# Designing a minibinder for ribosomal protein bL17

The binder covers a surface of large ribosomal subunit protein bL17, from the Cyanobacteriota/Melainabacteria group, that runs from a helix across neighbouring strands to an arginine-rich stretch and its loop. The binder has 72 residues and lays two helices against this surface.

Target sequence: MRHRKGNAKLSKPTDQRLAMLRSIVRSLFIYGHVNVTVTRAKEARRMAEKLITCAKTNDLFSRRKVESVLHDQAVVTNIFKSFPERFEGRAGGYTRIIKIGRRRGDAALLARLELV

Starting binder sequence: MSKKLSLSEILDLLEYQHIELRLKVRKIAHEIIEELFKGYSEEIIDELKKIANKIINEIFDKLFNAIFYEDQ

In silico complex, binder last:
Amino acid sequence: MRHRKGNAKLSKPTDQRLAMLRSIVRSLFIYGHVNVTVTRAKEARRMAEKLITCAKTNDLFSRRKVESVLHDQAVVTNIFKSFPERFEGRAGGYTRIIKIGRRRGDAALLARLELV
Amino acid sequence: MSKKLSLSEILDLLEYQHIELRLKVRKIAHEIIEELFKGYSEEIIDELKKIANKIINEIFDKLFNAIFYEDQ
């Protein structure tokens, strides 16, 4: 949870949304896919592809940036080892969104966000 | 102060908890493997962790389907 100074910054929907997106991306990198709503998949894809680009750049600044997002040093080490080779020759499009149906209860579109 | 959550908000929260639980179960499984197989090579421990991740992933995919979109 981000701490607040100055103007009394309370935990906002944006902070909760970012925490959820980070968990989605962490799960994507650990397991290779994650099932969420299409809306969440699209948001998480943007974050995930930036982090994959950082892993391919493979410098100190990039590693620190990815560590600050993922908060899991073992996962960060693993992706910096494996993603440069896995995504060699790609300049984007590291993930895929596959629509998988409608969610029970509210019919929200569900998707599988996966590494290519 | 109790804000009434819409059905969509409740389902989003459950989806998030499902994701978080899968991550937590992985951590627990890896800690157990490290403890039970202390003294084995790092390669063997890593392979056991990969197997655990695969099993956890399969279980949680089935759980997702059952909760969120499985035809009933």
């Amino acid at each position: 949870m981000r701490h607040r100074k100055g103007n009394a910054k309370l935990s906002k929907p944006t902070d909760q949304r970012l925490a959820m997106l980070r968990s989605i991306v962490r799960s994507l990198f650990i397991y290779g896919h994650v099932n969420v709503t299409v809306t969440r998949a699209k948001e998480a894809r943007r974050m995930a592809e930036k982090l994959i680009t950082c892993a391919k750049t493979n410098d100190l600044f990039s590693r620190r940036k990815v560590e600050s997002v993922l908060h899991d040093q073992a996962v960060v080490t693993n992706i910096f080892k494996s993603f440069p080779e896995r995504f060699e020759g790609r300049a984007g499009g590291y993930t895929r969104i596959i629509k998988i149906g409608r969610r029970r209860g509210d019919a929200a579109l569900l998707a599988r966000l996966e590494l290519v | 102060m109790s804000k009434k959550l819409s059905l969509s908000e409740i389902l989003d929260l459950l989806e998030y908890q499902h994701i978080e639980l899968r991550l937590k179960v992985r951590k627990i499984a890896h800690e157990i493997i490290e403890e039970l197989f202390k003294g084995y090579s790092e390669e063997i421990i890593d392979e056991l962790k990969k197997i655990a991740n695969k099993i956890i992933n399969e279980i949680f995919d089935k759980l997702f389907n059952a909760i969120f979109y499985e035809d009933q």

All structures and shifts in binding described here come from computation, not experiment. Each variant is built on the best design so far, called the baseline, and compared with it.

## Glutamate 15 to tyrosine

Changing glutamate 15 to tyrosine, in the binder's first helix, is expected to reduce affinity greatly. Glu15 forms a salt bridge with target Arg103, hydrogen bonds to the backbone of target Thr37 and rests against target Val36. Tyrosine lies against the target's Val36, Arg103 and Leu110 but gives up the polar interactions. The added packing apparently cannot replace a well-placed carboxylate, and Glu15 stays.

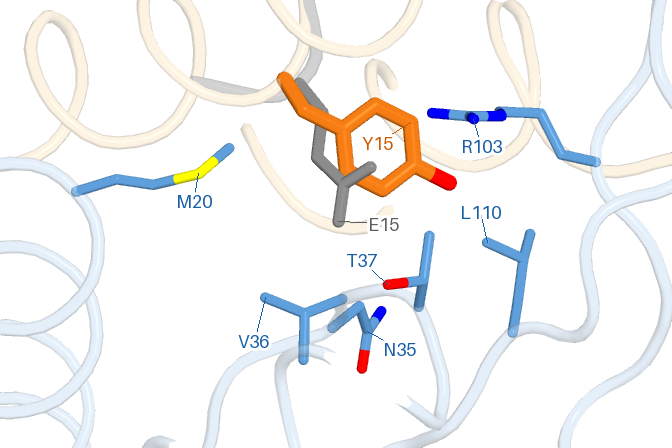
Glutamate 15 to tyrosine, with the old side chain gray, the new one orange and target residues, including Val36, Thr37 and Arg103, blue. In every panel, a dashed line is a polar contact in that particular model; a bond that most other predictions lack is treated as absent in the text.

## Asparagine 57 to alanine

In the second helix, asparagine 57 to alanine is expected to enhance affinity. Asparagine touches target Tyr31 and hydrogen bonds to its backbone, whereas alanine keeps only the packing. Elsewhere, binder Arg22 gains a hydrogen bond to target His33, and binder Arg26 loses a salt bridge with target Asp72. Alanine favors helices and is easier to bury than an amide, which may outweigh the lost bonds. This variant becomes the baseline.

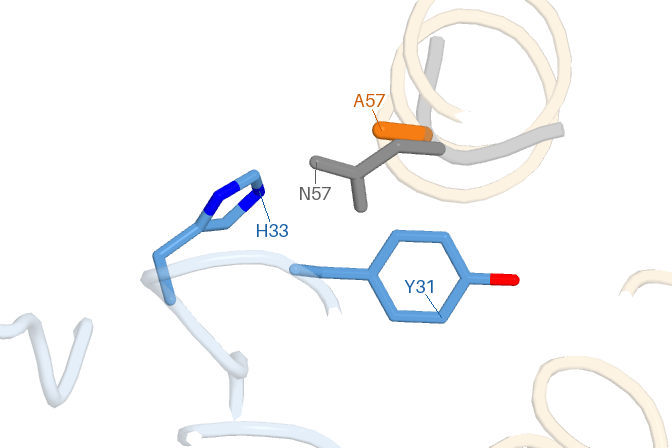
Asparagine 57 to alanine, beside target Tyr31 and His33.

## Phenylalanine 64 to leucine

A large reduction in affinity is predicted for phenylalanine 64 to leucine, also in the second helix. The ring spans target Asn35 and Leu110 on the strands, while leucine reaches only Asn35. Binder Tyr69 also loses its hydrogen bond to the backbone of target Ile100, among other shifts. A flat ring may fit this patch better than a branched side chain. Phe64 is kept.

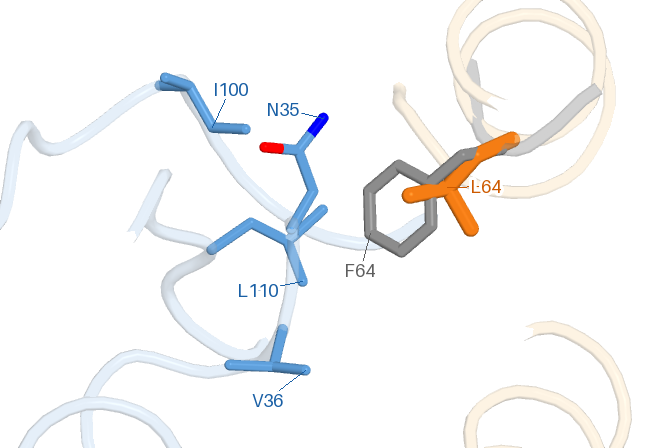
Phenylalanine 64 to leucine, with target Asn35, Ile100 and Leu110.

## Leucine 11 to aspartate

Leucine 11 to aspartate, in the first helix, is expected to reduce affinity sharply. Leucine nestles against target Arg103, Gly105 and Asp106. Aspartate gains a salt bridge to Arg103 and a hydrogen bond to the Gly105 backbone, but brings its negative charge close to Asp106. Repulsion and the cost of stripping water from a carboxylate probably exceed those gains, and the change is dropped.

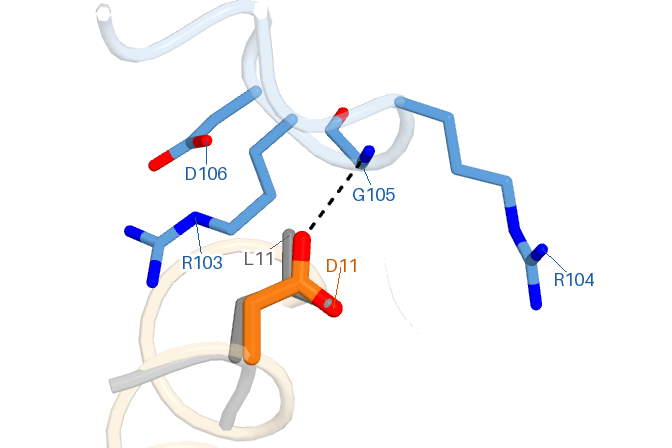
Leucine 11 to aspartate, against target Arg103, Gly105 and Asp106.

## Tyrosine 69 to valine

Predicted affinity is enhanced by tyrosine 69 to valine, in the loop after the second helix. Tyrosine contacts target Ile100, Gly101 and Leu110. Valine keeps Leu110, and its backbone hydrogen bonds to target Arg104. Binder Phe64 now reaches target Ile100 and binder Asp61 bonds to target Asn35, although binder Glu15 lets go of target Val36 and Thr37. The smaller residue may allow this end of the binder to settle differently. Val69 joins Ala57 in the baseline.

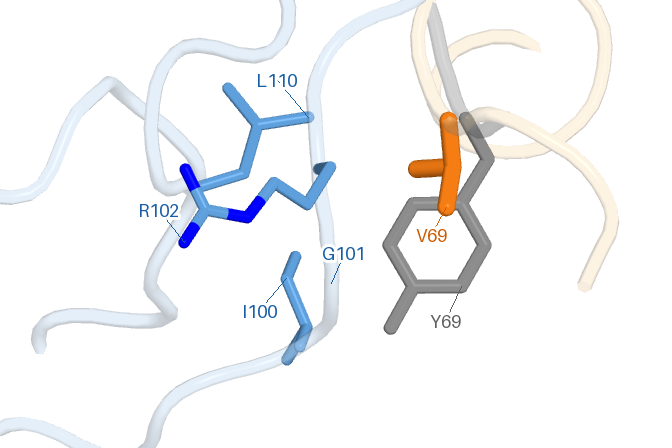
Tyrosine 69 to valine, near target Ile100, Gly101 and Leu110.

## Leucine 11 to tyrosine

Leucine 11 to tyrosine is expected to leave affinity about the same. The ring stays against target Arg103 and exchanges the target's Gly105 and Asp106 for Arg104. There seems to be room for a larger neutral side chain, but no benefit, so Leu11 remains.

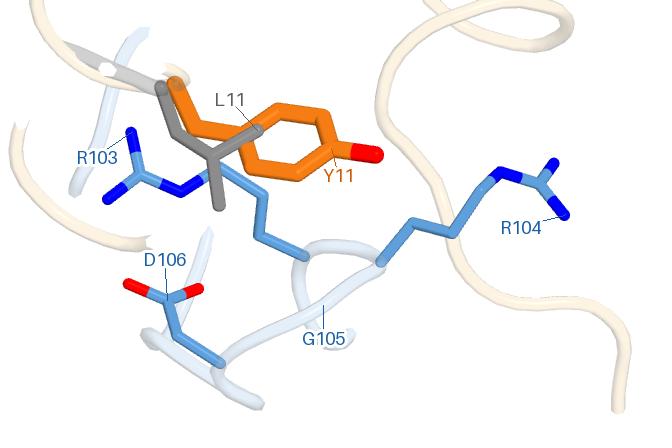
Leucine 11 to tyrosine, alongside target Arg103 through Asp106.

## Aspartate 12 to valine

Reduced affinity is expected from aspartate 12 to valine, in the first helix. Aspartate forms salt bridges with target Arg40 and Arg103. Valine instead touches target Met20, and binder Leu11 slips away from target Gly105. This small hydrophobic contact appears to be poor compensation, and the baseline keeps Asp12.

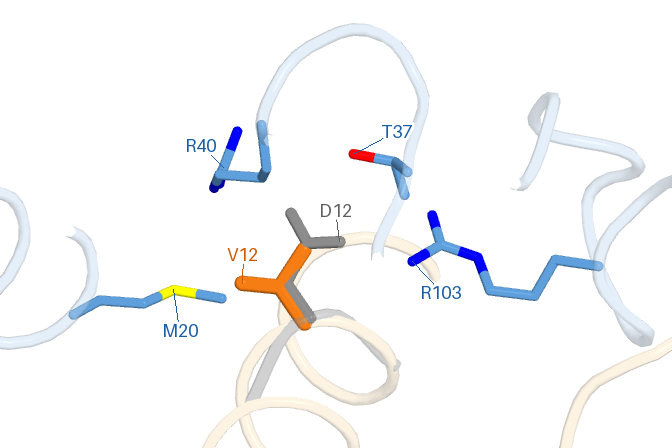
Aspartate 12 to valine, among target Met20, Arg40 and Arg103.

## Leucine 11 to phenylalanine

With leucine 11 to phenylalanine, predicted affinity is essentially unchanged. Like tyrosine, phenylalanine leans on target Arg103 and Arg104 and leaves Gly105 and Asp106. The matching results suggest that the tyrosine hydroxyl matters little here. The baseline stands.

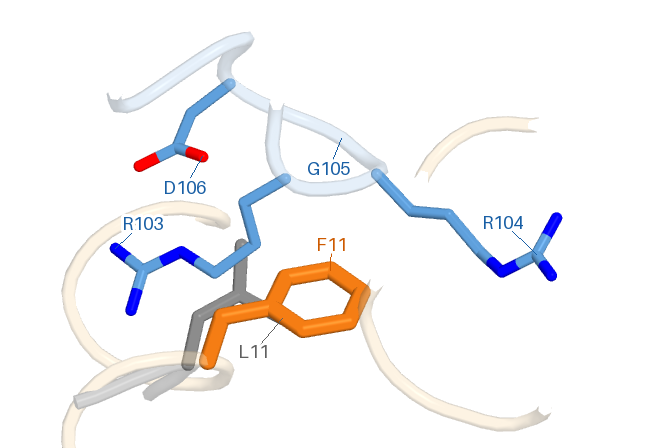
Leucine 11 to phenylalanine, next to target Arg103 and Arg104.

## Leucine 11 to isoleucine, arginine 26 to phenylalanine and phenylalanine 64 to histidine

Together, leucine 11 to isoleucine, arginine 26 to phenylalanine and phenylalanine 64 to histidine are expected to have little net effect on affinity. Isoleucine keeps leucine's partners. Binder Phe26, in the first helix, covers target Ile30 and Tyr31 as arginine does and adds a backbone hydrogen bond to Tyr31. Binder His64 retains target Asn35 but loses Ile100 and Leu110.

New salt bridges also link binder Lys27 to target Asp72 and binder Asp46 to target Lys81. Gains could be masking losses, so no change can be judged alone. None is carried forward.

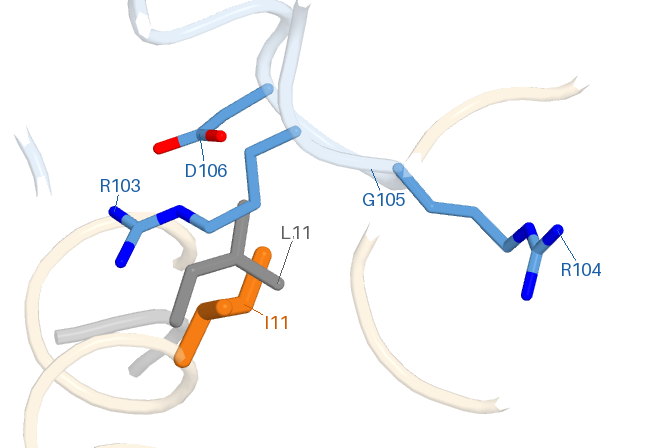
Leucine 11 to isoleucine, with target Arg103, Gly105 and Asp106.

## Aspartate 12 to tyrosine

Affinity is expected to hold steady with aspartate 12 to tyrosine. The salt bridges disappear, but tyrosine lies against target Met20 and Arg40 and hydrogen bonds to the backbone of target Gln16. Unlike valine, it still engages Arg40 and makes a polar contact, which may offset the missing charge. Asp12 stays.

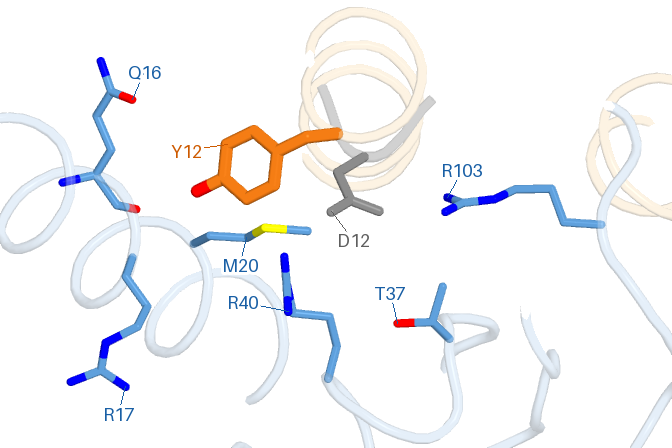
Aspartate 12 to tyrosine, near target Gln16, Met20 and Arg40.

## Arginine 26 to lysine

Arginine 26 to lysine makes no appreciable difference to predicted affinity. Either side chain rests on target Ile30 and Tyr31, so arginine's guanidinium group seems dispensable. The change is not adopted here.

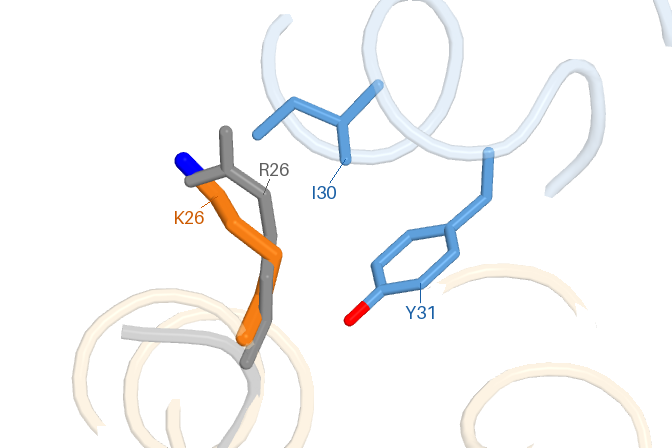
Arginine 26 to lysine, beside target Ile30 and Tyr31.

## Leucine 23 to arginine

Leucine 23 to arginine, in the first helix, is expected to reduce affinity. Leucine sits against Ser23 and Ser27 of the target helix. Arginine loses that packing and puts a positive charge near target Arg26, while binder Arg22 loses hydrogen bonds to target Tyr31 and His33. Repulsion plausibly disturbs the area, despite a new salt bridge from binder Glu20 to target Arg26. The variant is set aside.

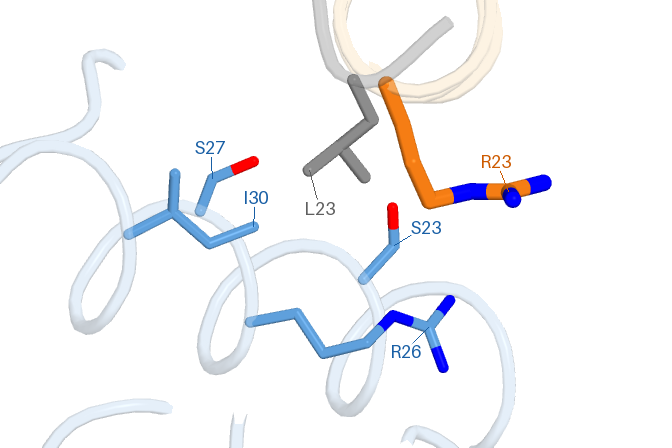
Leucine 23 to arginine, facing target Ser23, Arg26 and Ser27.

## Phenylalanine 64 to tyrosine

Similar affinity is predicted after changing phenylalanine 64 to tyrosine. The new ring still spans target Asn35 and Leu110, though it misses Ile100. Alongside the leucine and histidine variants, this suggests that ring shape matters more than any particular contact. The baseline retains Phe64.

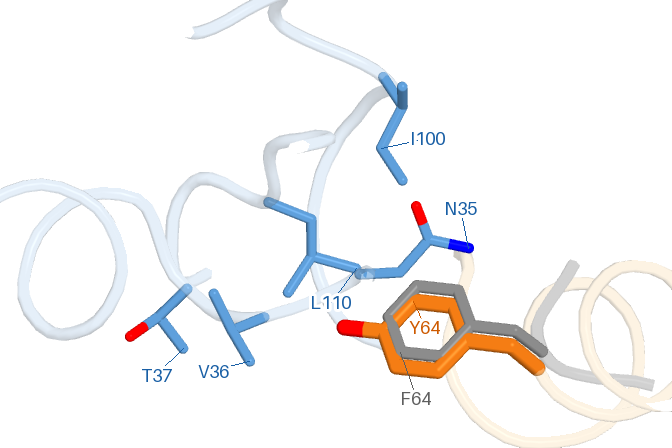
Phenylalanine 64 to tyrosine, with target Asn35, Ile100 and Leu110.

## Leucine 7 to glutamate

Near the start of the first helix, leucine 7 to glutamate is expected to neither enhance nor reduce affinity. Both residues touch target Gly105, so this position appears fairly indifferent to side-chain chemistry. Leu7 remains.

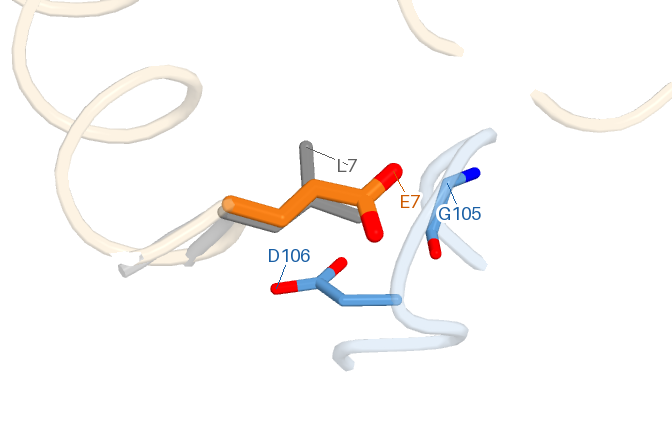
Leucine 7 to glutamate, by target Gly105 and Asp106.

## Serine 8 to arginine

Serine 8 to arginine leaves predicted affinity about where it is. This first-helix position loses its hydrogen bond to target Asp106 and now carries a like charge near target Arg103. Binder Glu15 regains target Val36 and Thr37, which might compensate, but the contacts do not clearly explain the tolerance. Ser8 is kept.

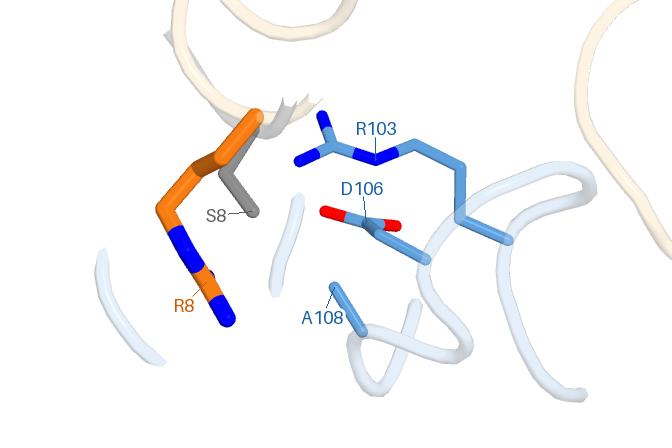
Serine 8 to arginine, near target Arg103 and Asp106.

## Alanine 66 to tyrosine

No real shift in affinity is expected from alanine 66 to tyrosine, late in the second helix. Either residue hydrogen bonds to target Arg104 through its own backbone, and the ring finds no partner on the target. The baseline is unchanged.

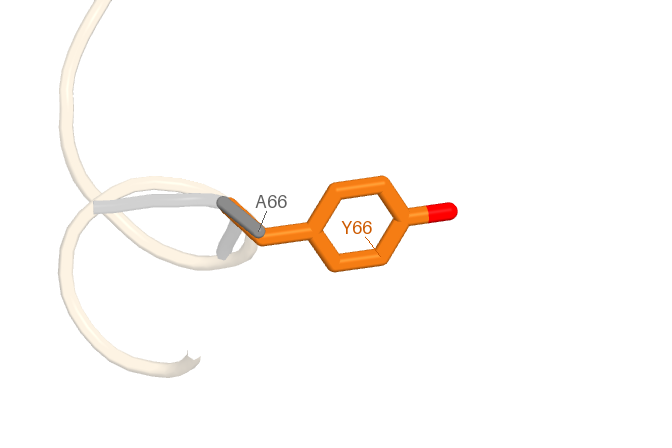
Alanine 66 to tyrosine, with no target residue near enough to be drawn.

## Arginine 22 to serine, leucine 23 to isoleucine and arginine 26 to lysine

Combining arginine 22 to serine, leucine 23 to isoleucine and arginine 26 to lysine, all in the first helix, is expected to enhance affinity. Binder Ser22 keeps the packing and backbone hydrogen bond with target Tyr31 but lacks arginine's bonds to target Ser27 and His33. At binder position 23, packing moves from target Ser23 and Ser27 to target Arg26 and Ile30. Binder Lys26 keeps target Ile30 and leaves Tyr31.

Nearby, binder Glu20 pairs with target Arg26 and binder Tyr16 reaches target Ala19. Less bulk and positive charge may suit this helix, but the credit cannot go to any single change. All three are carried forward.

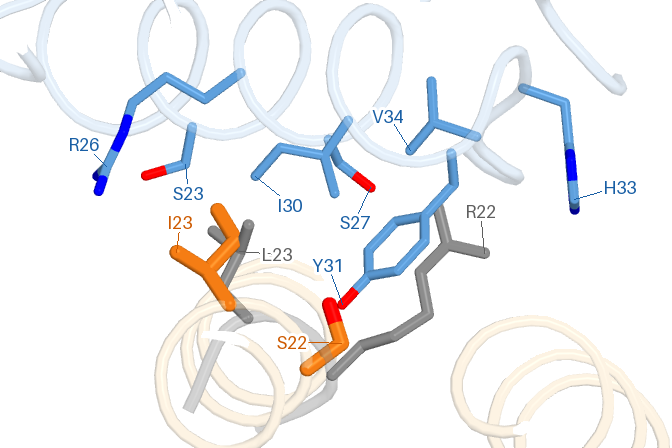
Leucine 23 to isoleucine and arginine 22 to serine, with target Arg26, Ser27, Ile30, Tyr31 and His33.

## The final design

The best design combines arginine 22 to serine, leucine 23 to isoleucine, arginine 26 to lysine, asparagine 57 to alanine and tyrosine 69 to valine. Together they are expected to enhance affinity greatly over the start, and the interface is modelled with confidence.

Final binder sequence: MSKKLSLSEILDLLEYQHIELSIKVKKIAHEIIEELFKGYSEEIIDELKKIANKIIAEIFDKLFNAIFVEDQ

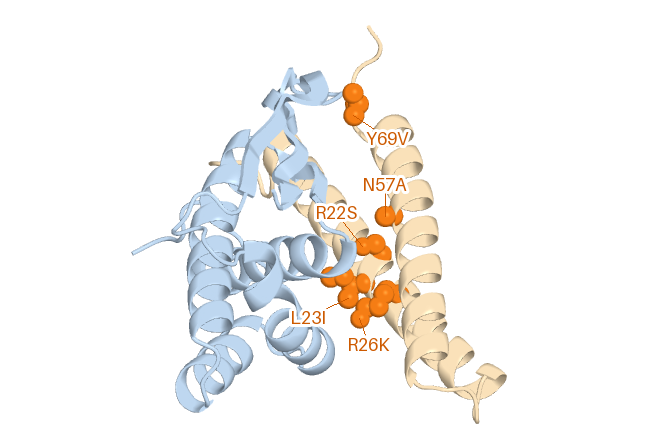
The final complex, with the target pale blue, the binder pale orange and side chains that differ from the start as orange spheres.

## What this target wants from a binder

Around target Arg40 and Arg103, the predictions favor glutamate at binder position 15 and a sizeable neutral residue, aliphatic or aromatic, at 11. Position 12 suits aspartate or tyrosine, both of which engage Arg40. Binder positions 7, 8 and 66 tolerate the changes tried.

On the target's strands, the predictions favor an aromatic ring at binder position 64 and valine over tyrosine at 69, where the binder's backbone bonds to target Arg104. Near target Ile30 and Tyr31, they favor alanine at binder position 57 and, as a set, serine at 22, isoleucine at 23 and lysine at 26.

They disfavor aspartate at binder position 11 beside target Asp106, and arginine at binder position 23 beside target Arg26. They also argue against giving the binder tyrosine at 15, valine at 12 or leucine at 64.